Side-chain swaps in a nanobody against an Intestinimonas HPr protein

The target, an HPr family phosphocarrier protein from Intestinimonas: MTTFPIQLTSVSDIKAFVDAASRLDCDVDVICGRYLVDGKSIMGLFSIDLSEPIHVQVQGSQAQADIFMRAIQKFLIK

The starting binder, a nanobody (VHH): QVQLVESGGGLVQAEGSLRLSCLVSGDYFSNYSRGWYRQAPGKQREFVARIGPGGSIDYADSVRGRFTISKDNSKKTLYLQMGSLQPEDTAVYYCRLTSFFVYWGQGTQVTVSS

This is the structural model for those sequences.
Amino acid sequence: MTTFPIQLTSVSDIKAFVDAASRLDCDVDVICGRYLVDGKSIMGLFSIDLSEPIHVQVQGSQAQADIFMRAIQKFLIK
Amino acid sequence: QVQLVESGGGLVQAEGSLRLSCLVSGDYFSNYSRGWYRQAPGKQREFVARIGPGGSIDYADSVRGRFTISKDNSKKTLYLQMGSLQPEDTAVYYCRLTSFFVYWGQGTQVTVSS
Repeated sequence: MTTFPIQLTSVSDIKAFVDAASRLDCDVDVICGRYLVDGKSIMGLFSIDLSEPIHVQVQGSQAQADIFMRAIQKFLIK
Repeated sequence: QVQLVESGGGLVQAEGSLRLSCLVSGDYFSNYSRGWYRQAPGKQREFVARIGPGGSIDYADSVRGRFTISKDNSKKTLYLQMGSLQPEDTAVYYCRLTSFFVYWGQGTQVTVSS
């Protein structure tokens, strides 16, 4: 399980994120405040305040997390 | 609001069996994805089994053939039947339920002695 911060600022960013998450063969959880949202659910991501800090948990191997981070690298926060 | 409570854990000898339950309180919909994860001491939490919204079932390779996931919608309960248990199955077992939001239970300890 790997956790890292991201920034999504537009509807286009959300769609790209969900598309990448949906191609991954493991669960992806998105943490926003007290809420945990399914990273494969576009409706879930539209329900949270993206101006707050958000984190991603890949519920799989480090290899799967690495694949996903490459797919979404433009959203990663250093 | 949804809360998940796991039960059925305990101490069991190798080659033994246990049945875990996850009771869902609050809203319960048939279209949720439902699953079990586990976390051994000092290890990352790992996938065990899942029932998707359409009823498809997946298992981790390490438990395939030994564990069976099932559900009873009328009782709002998810089950994990664990057979042929080995010491490496020792972990805290968590249930996970999702549609838009993700819910995790508090976990139930399973200890398999040799």

The site spans the target's strand residues D29 and Y35 to D38, loop residues M1, D25, D27, S41 and Q59, and helix residues M43, G44 and S47. The nanobody's CDR3 loop pairs backbone to backbone with target L36 and D38. Numbering is sequential along each chain and follows no antibody scheme.

All structures and changes in binding here are computed predictions, not measurements. Each step alters the current lead, the best design so far, and is compared with it.

1. What happens with R to K at position 50, R to K at position 96 and V to S at position 102? Both arginines form salt bridges with target D27, R96 also reaches target D29, and V102 rests against target D29 and L36 to D38. Computed binding goes down. No reliable bound arrangement emerges, so contacts cannot show which swap is responsible.

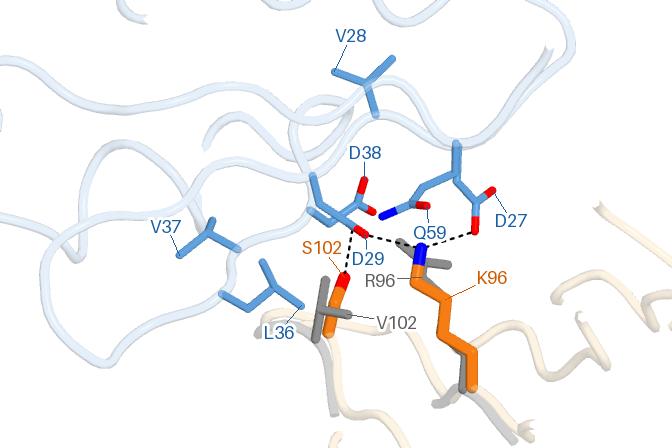
The swaps at positions 96 and 102, with old side chains gray, new ones orange and target residues, including D27, D29 and L36, blue. These views use one predicted model apiece and draw its polar contacts as dashes; a bond that most other predictions lack is treated as absent in the text.

2. How does F to D at position 100 fare? This CDR3 phenylalanine lies against target M43 and G44 and shares a backbone hydrogen bond with target D38. The swap is predicted to be highly advantageous, and the variant becomes the current lead. Aspartate keeps those contacts and adds a hydrogen bond to target S41. A small, charged acceptor probably suits this junction of loop and helix better than a nonpolar ring.

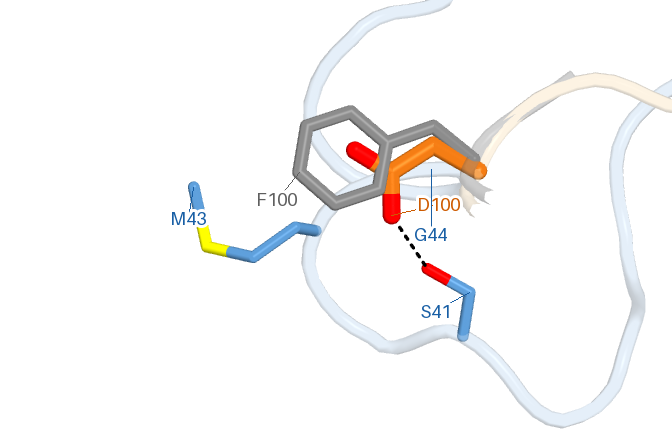
F to D at position 100, beside target S41, M43 and G44.

3. What does F to Y at position 101 do? The phenylalanine sits against target Y35 and V37. Computed binding goes down. Tyrosine keeps both contacts and hydrogen bonds to target S47, while binder T98 gains a bond to target D38. These gains do not explain the loss, though stripping water from the hydroxyl may cost more than they return.

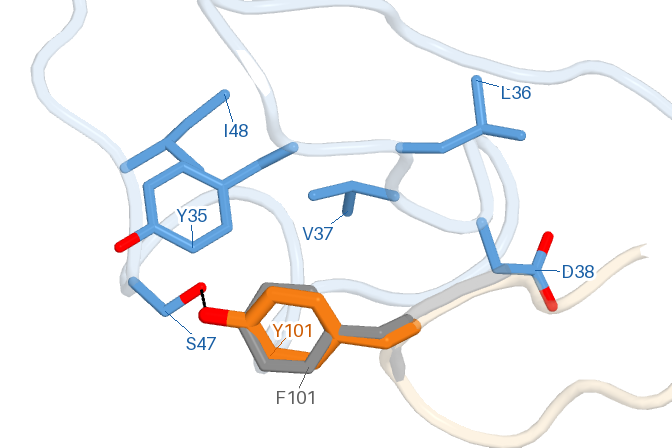
F to Y at position 101, near target Y35, V37 and S47.

4. And F to I at position 101, replacing the same ring against target Y35 and V37? This is predicted to be damaging. Isoleucine only grazes target L36 and V37, although binder Q44 gains contact with target M1. The shorter, branched side chain seems unable to cover the surface that the ring spans.

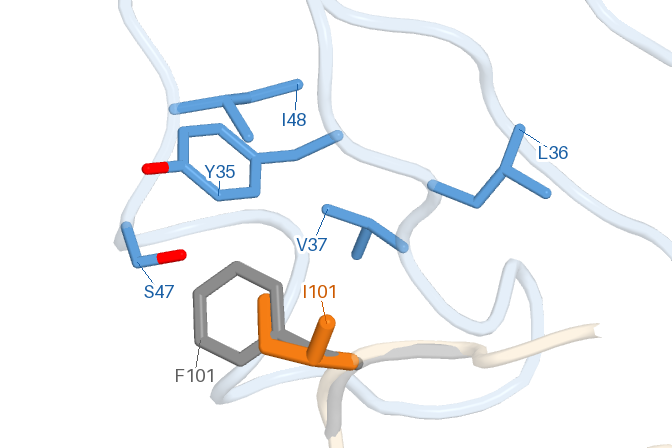
F to I at position 101, near target Y35, L36 and V37.

5. What follows from N to T at position 31, Y to H at position 32 and G to I at position 52? None of these CDR1 and CDR2 residues touches the target consistently. Computed binding goes down. Their replacements make no lasting contact either, and a new hydrogen bond from binder T98 to target D38 does not explain the decline. Altered loop shape is one possibility.

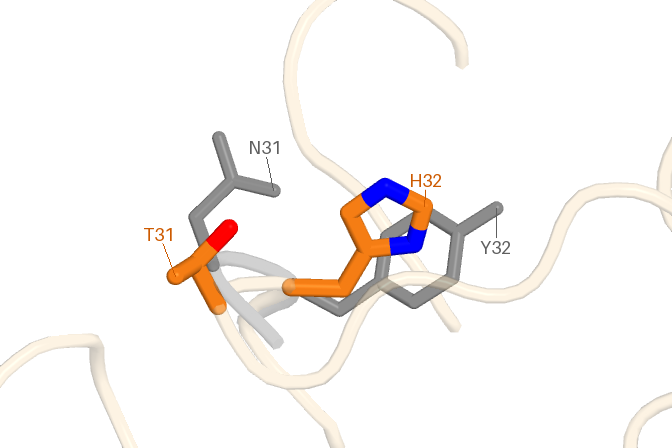
N to T at position 31 and Y to H at position 32, with no target residue close enough to draw.

6. What about D to L at position 100? The aspartate hydrogen bonds to target S41 and the D38 backbone, and touches target M43 and G44. Computed binding goes down sharply. Leucine preserves everything except the bond to S41, which suggests that this polar interaction matters more than hydrophobic bulk.

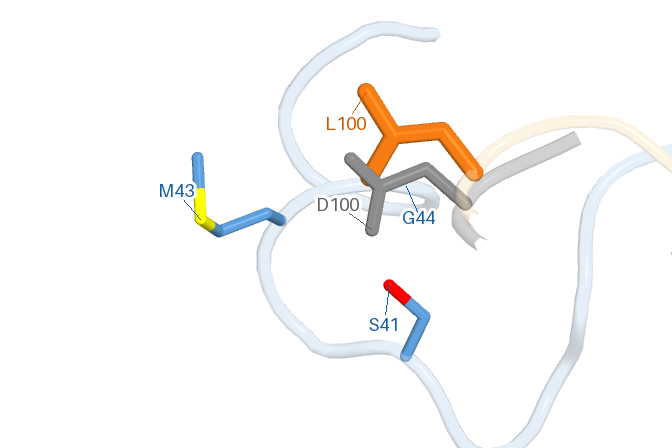
D to L at position 100, beside target S41, M43 and G44.

7. How do R to K at position 96, D to I at position 100 and V to R at position 102 act together? R96 pairs with target D27 and D29, D100 bonds to target D38 and S41, and V102 lies along the target strand. The combination is predicted to be severely damaging, and the binder cannot be placed with confidence. Isoleucine has no side-chain acceptor and arginine may crowd the strand, but neither effect is isolated.

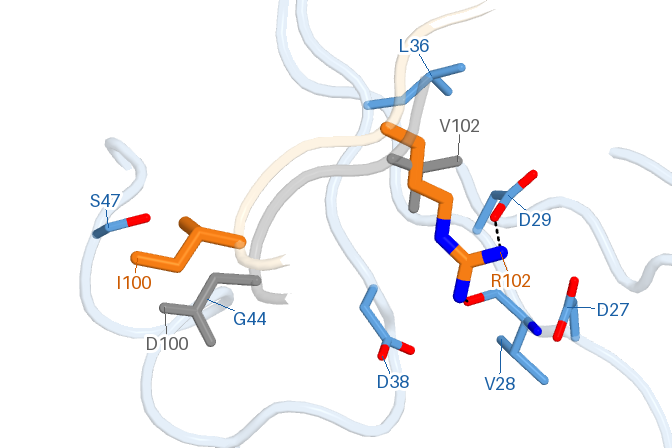
D to I at position 100 and V to R at position 102, near target D29, L36, D38 and G44.

8. What is the effect of R to H at position 50? This CDR2 arginine forms a salt bridge with target D27. Computed binding goes down. Histidine makes no lasting contact, probably because it is shorter and mostly uncharged at neutral pH.

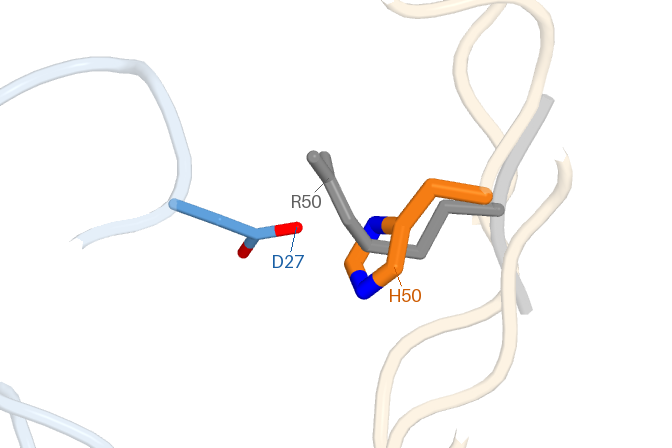
R to H at position 50, with target D27.

9. Where does V to M at position 102 lead? The valine touches target D29 and L36 to D38, with a backbone hydrogen bond to L36. This single swap is predicted to be very damaging. No dependable complex is modelled, so the reason is uncertain, but a long, flexible side chain may fit poorly where the two backbones meet.

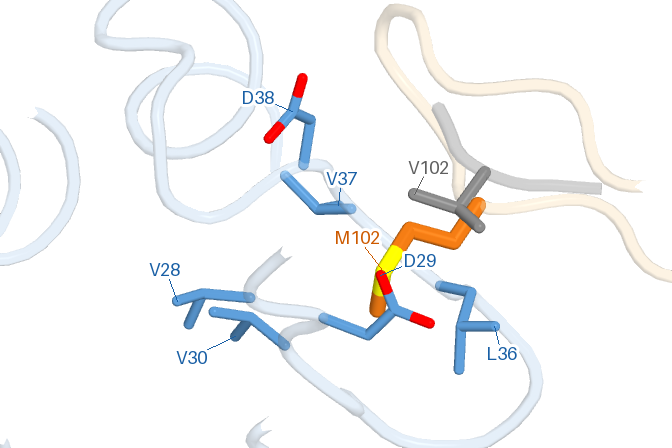
V to M at position 102, overlaid on the earlier design's pose near target D29, L36, V37 and D38.

10. What comes of S to A at position 99, F to W at position 101 and V to I at position 102? S99 brushes target D38 and S41, F101 covers target Y35 and V37, and V102 sits on the target strand. Computed binding goes down. Alanine and isoleucine keep the old contacts, and tryptophan also reaches target S47 and I48. Binder Q44 gains contact with target M1, while binder W104 loses target D29 and Q59. The added bulk may shift the binder, though no one swap can be blamed.

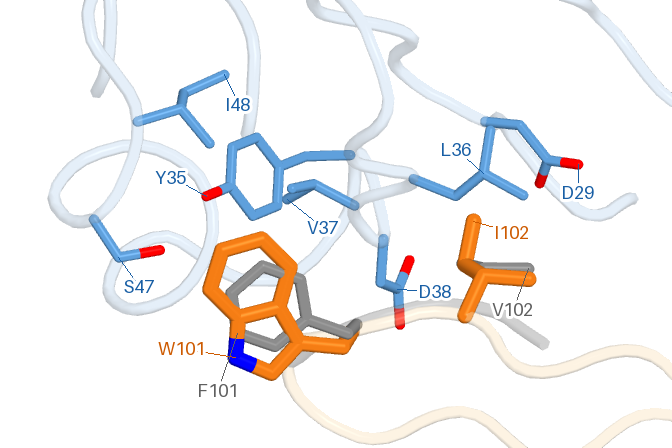
F to W at position 101 and V to I at position 102, near target D29, Y35, V37, S47 and I48.

11. What about R to K at position 96, D to N at position 100 and F to Y at position 101? Their main target partners are, in turn, D27 and D29, then S41, M43 and G44, then Y35 and V37. Computed binding goes down steeply. Lysine keeps both salt bridges but packs less, and asparagine keeps its hydrogen bonds but leaves target M43 and G44. Tyrosine trades target Y35 for a bond to target S47. Binder T98 settles against target D38, and binder W104 again loses its contacts. Lost packing or the missing charge at position 100 could contribute.

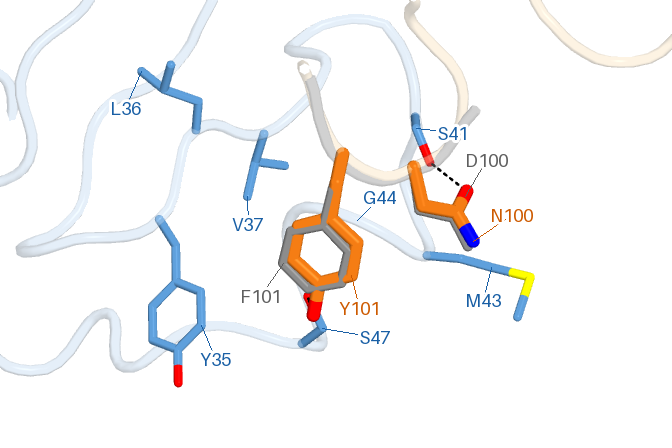
D to N at position 100 and F to Y at position 101, near target Y35, V37, S41 and S47.

12. How does T to N at position 98 turn out? The threonine only skims target D38. The swap is predicted to be tolerated, with no real change, and the current lead stays. Asparagine hydrogen bonds to D38, perhaps merely replacing bonds that both made with water.

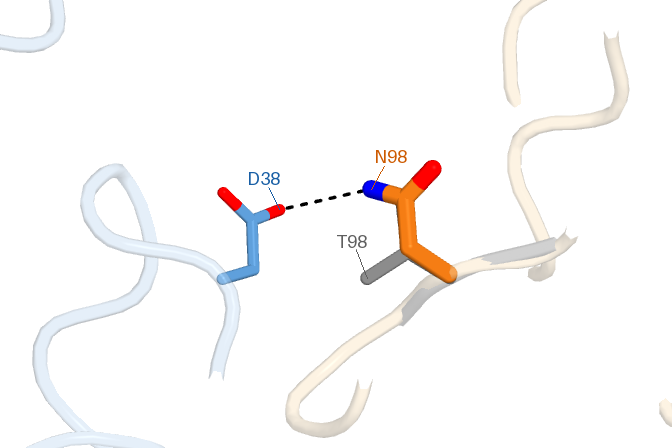
T to N at position 98, beside target D38.

13. What happens with S to R at position 33, R to L at position 34 and G to D at position 54? None of the three has a steady target partner. Computed binding goes up, and this variant becomes the current lead. R33 forms a salt bridge with target D27, while L34 and D54 make no lasting contact. Binder T98 now rests on target D38, V102 loses target V37, and W104 loses target D29 and Q59. The new salt bridge is a plausible cause, but it is never tested alone.

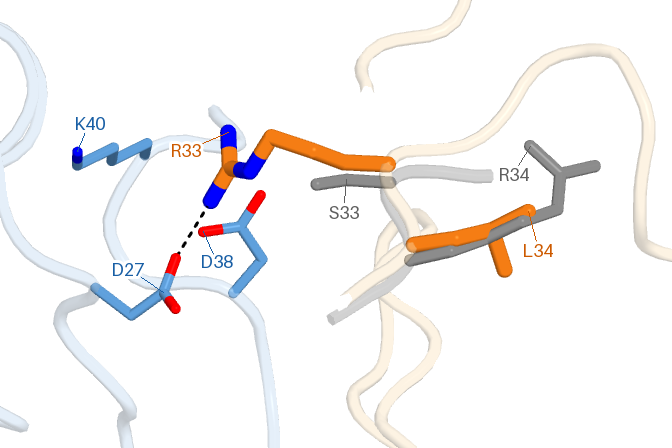
S to R at position 33 and R to L at position 34, with target D27, D38 and K40.

14. What does F to I at position 29 do? This CDR1 phenylalanine has no regular contact with the target. Computed binding stays about level, and the swap is not kept. Isoleucine also stays off the interface, which probably explains the indifference.

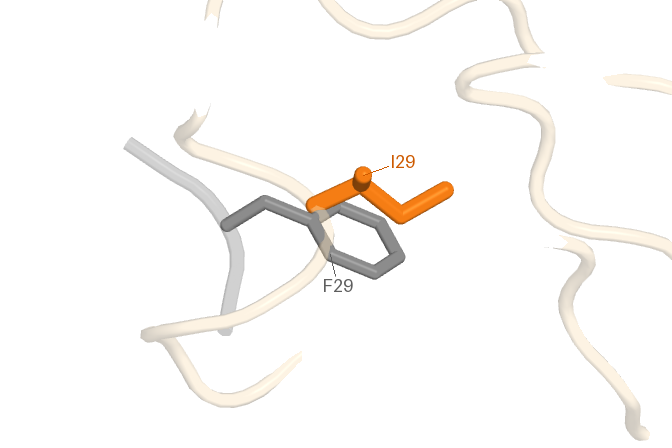
F to I at position 29, with no target residue in drawing range.

15. And D to S at position 58, a CDR2 residue without a steady target partner? The swap is predicted to be tolerated but brings no gain, so the current lead stands. Serine finds no partner either, suggesting that this charge matters little.

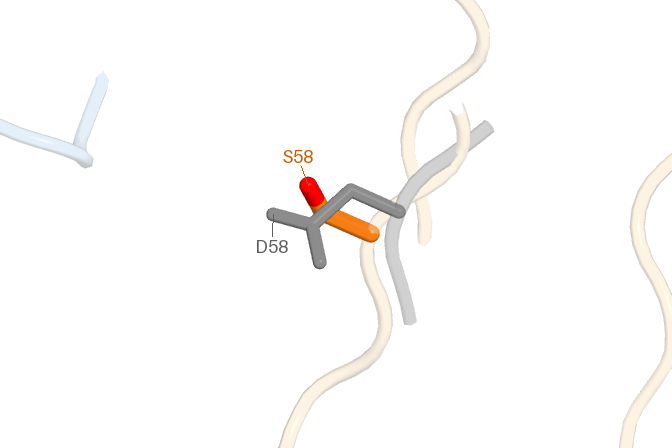
D to S at position 58, with no target residue near enough to show.

16. What results from I to T at position 57? The isoleucine makes no sustained target contact. Computed binding is essentially unchanged, and the swap is left behind. Threonine makes none either, yet binder R50 loses its salt bridge with target D27. That bridge may matter less now that binder R33 also reaches D27.

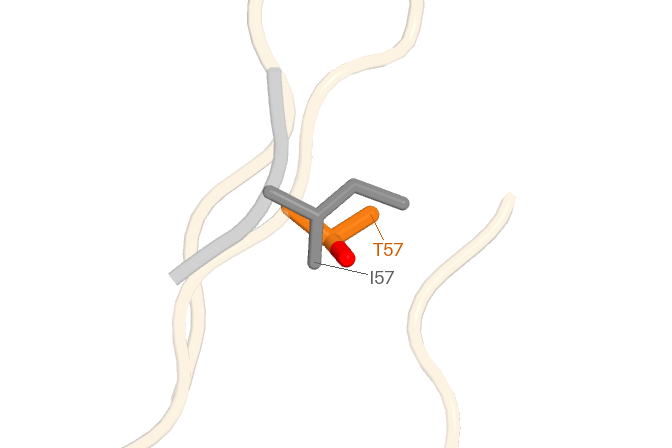
I to T at position 57, with no target residue close enough to draw.

The best design overall comes from step 13: QVQLVESGGGLVQAEGSLRLSCLVSGDYFSNYRLGWYRQAPGKQREFVARIGPDGSIDYADSVRGRFTISKDNSKKTLYLQMGSLQPEDTAVYYCRLTSDFVYWGQGTQVTVSS

It carries S to R at position 33, R to L at position 34, G to D at position 54 and F to D at position 100. Its predicted binding is far better than the starting design's, and its interface is modelled with confidence.

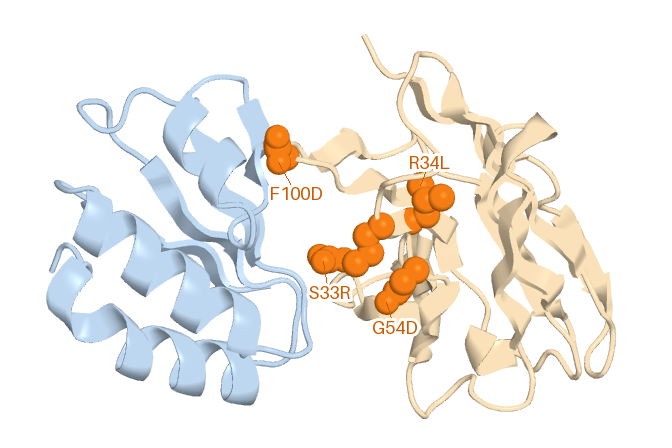
The whole final complex, with the target pale blue, the binder pale orange and side chains that differ from the start as orange spheres.

What does this target want from a binder? The predictions favor a CDR3 that pairs with the backbone of target L36 and D38. Along it they prefer aspartate at position 100 to bond with target S41, phenylalanine at 101 to cover target Y35 and V37, and compact valine at 102. They also favor positive charge around the target's acidic patch: arginines at 33, 50 and 96 all meet target D27, with R96 also reaching target D29 and R50 the backbone of target D25. Framework residues Y37 and Q44 add hydrogen bonds to target D27 and M1, though neither is varied.

The predictions argue against hydrophobic residues at 100, tyrosine or isoleucine at 101, methionine at 102 and histidine at 50. Lysine at 96 and tryptophan at 101 appear only in losing combinations, so their own effects remain open. An extra hydrogen bond does not reliably raise computed binding, as positions 98 and 101 show.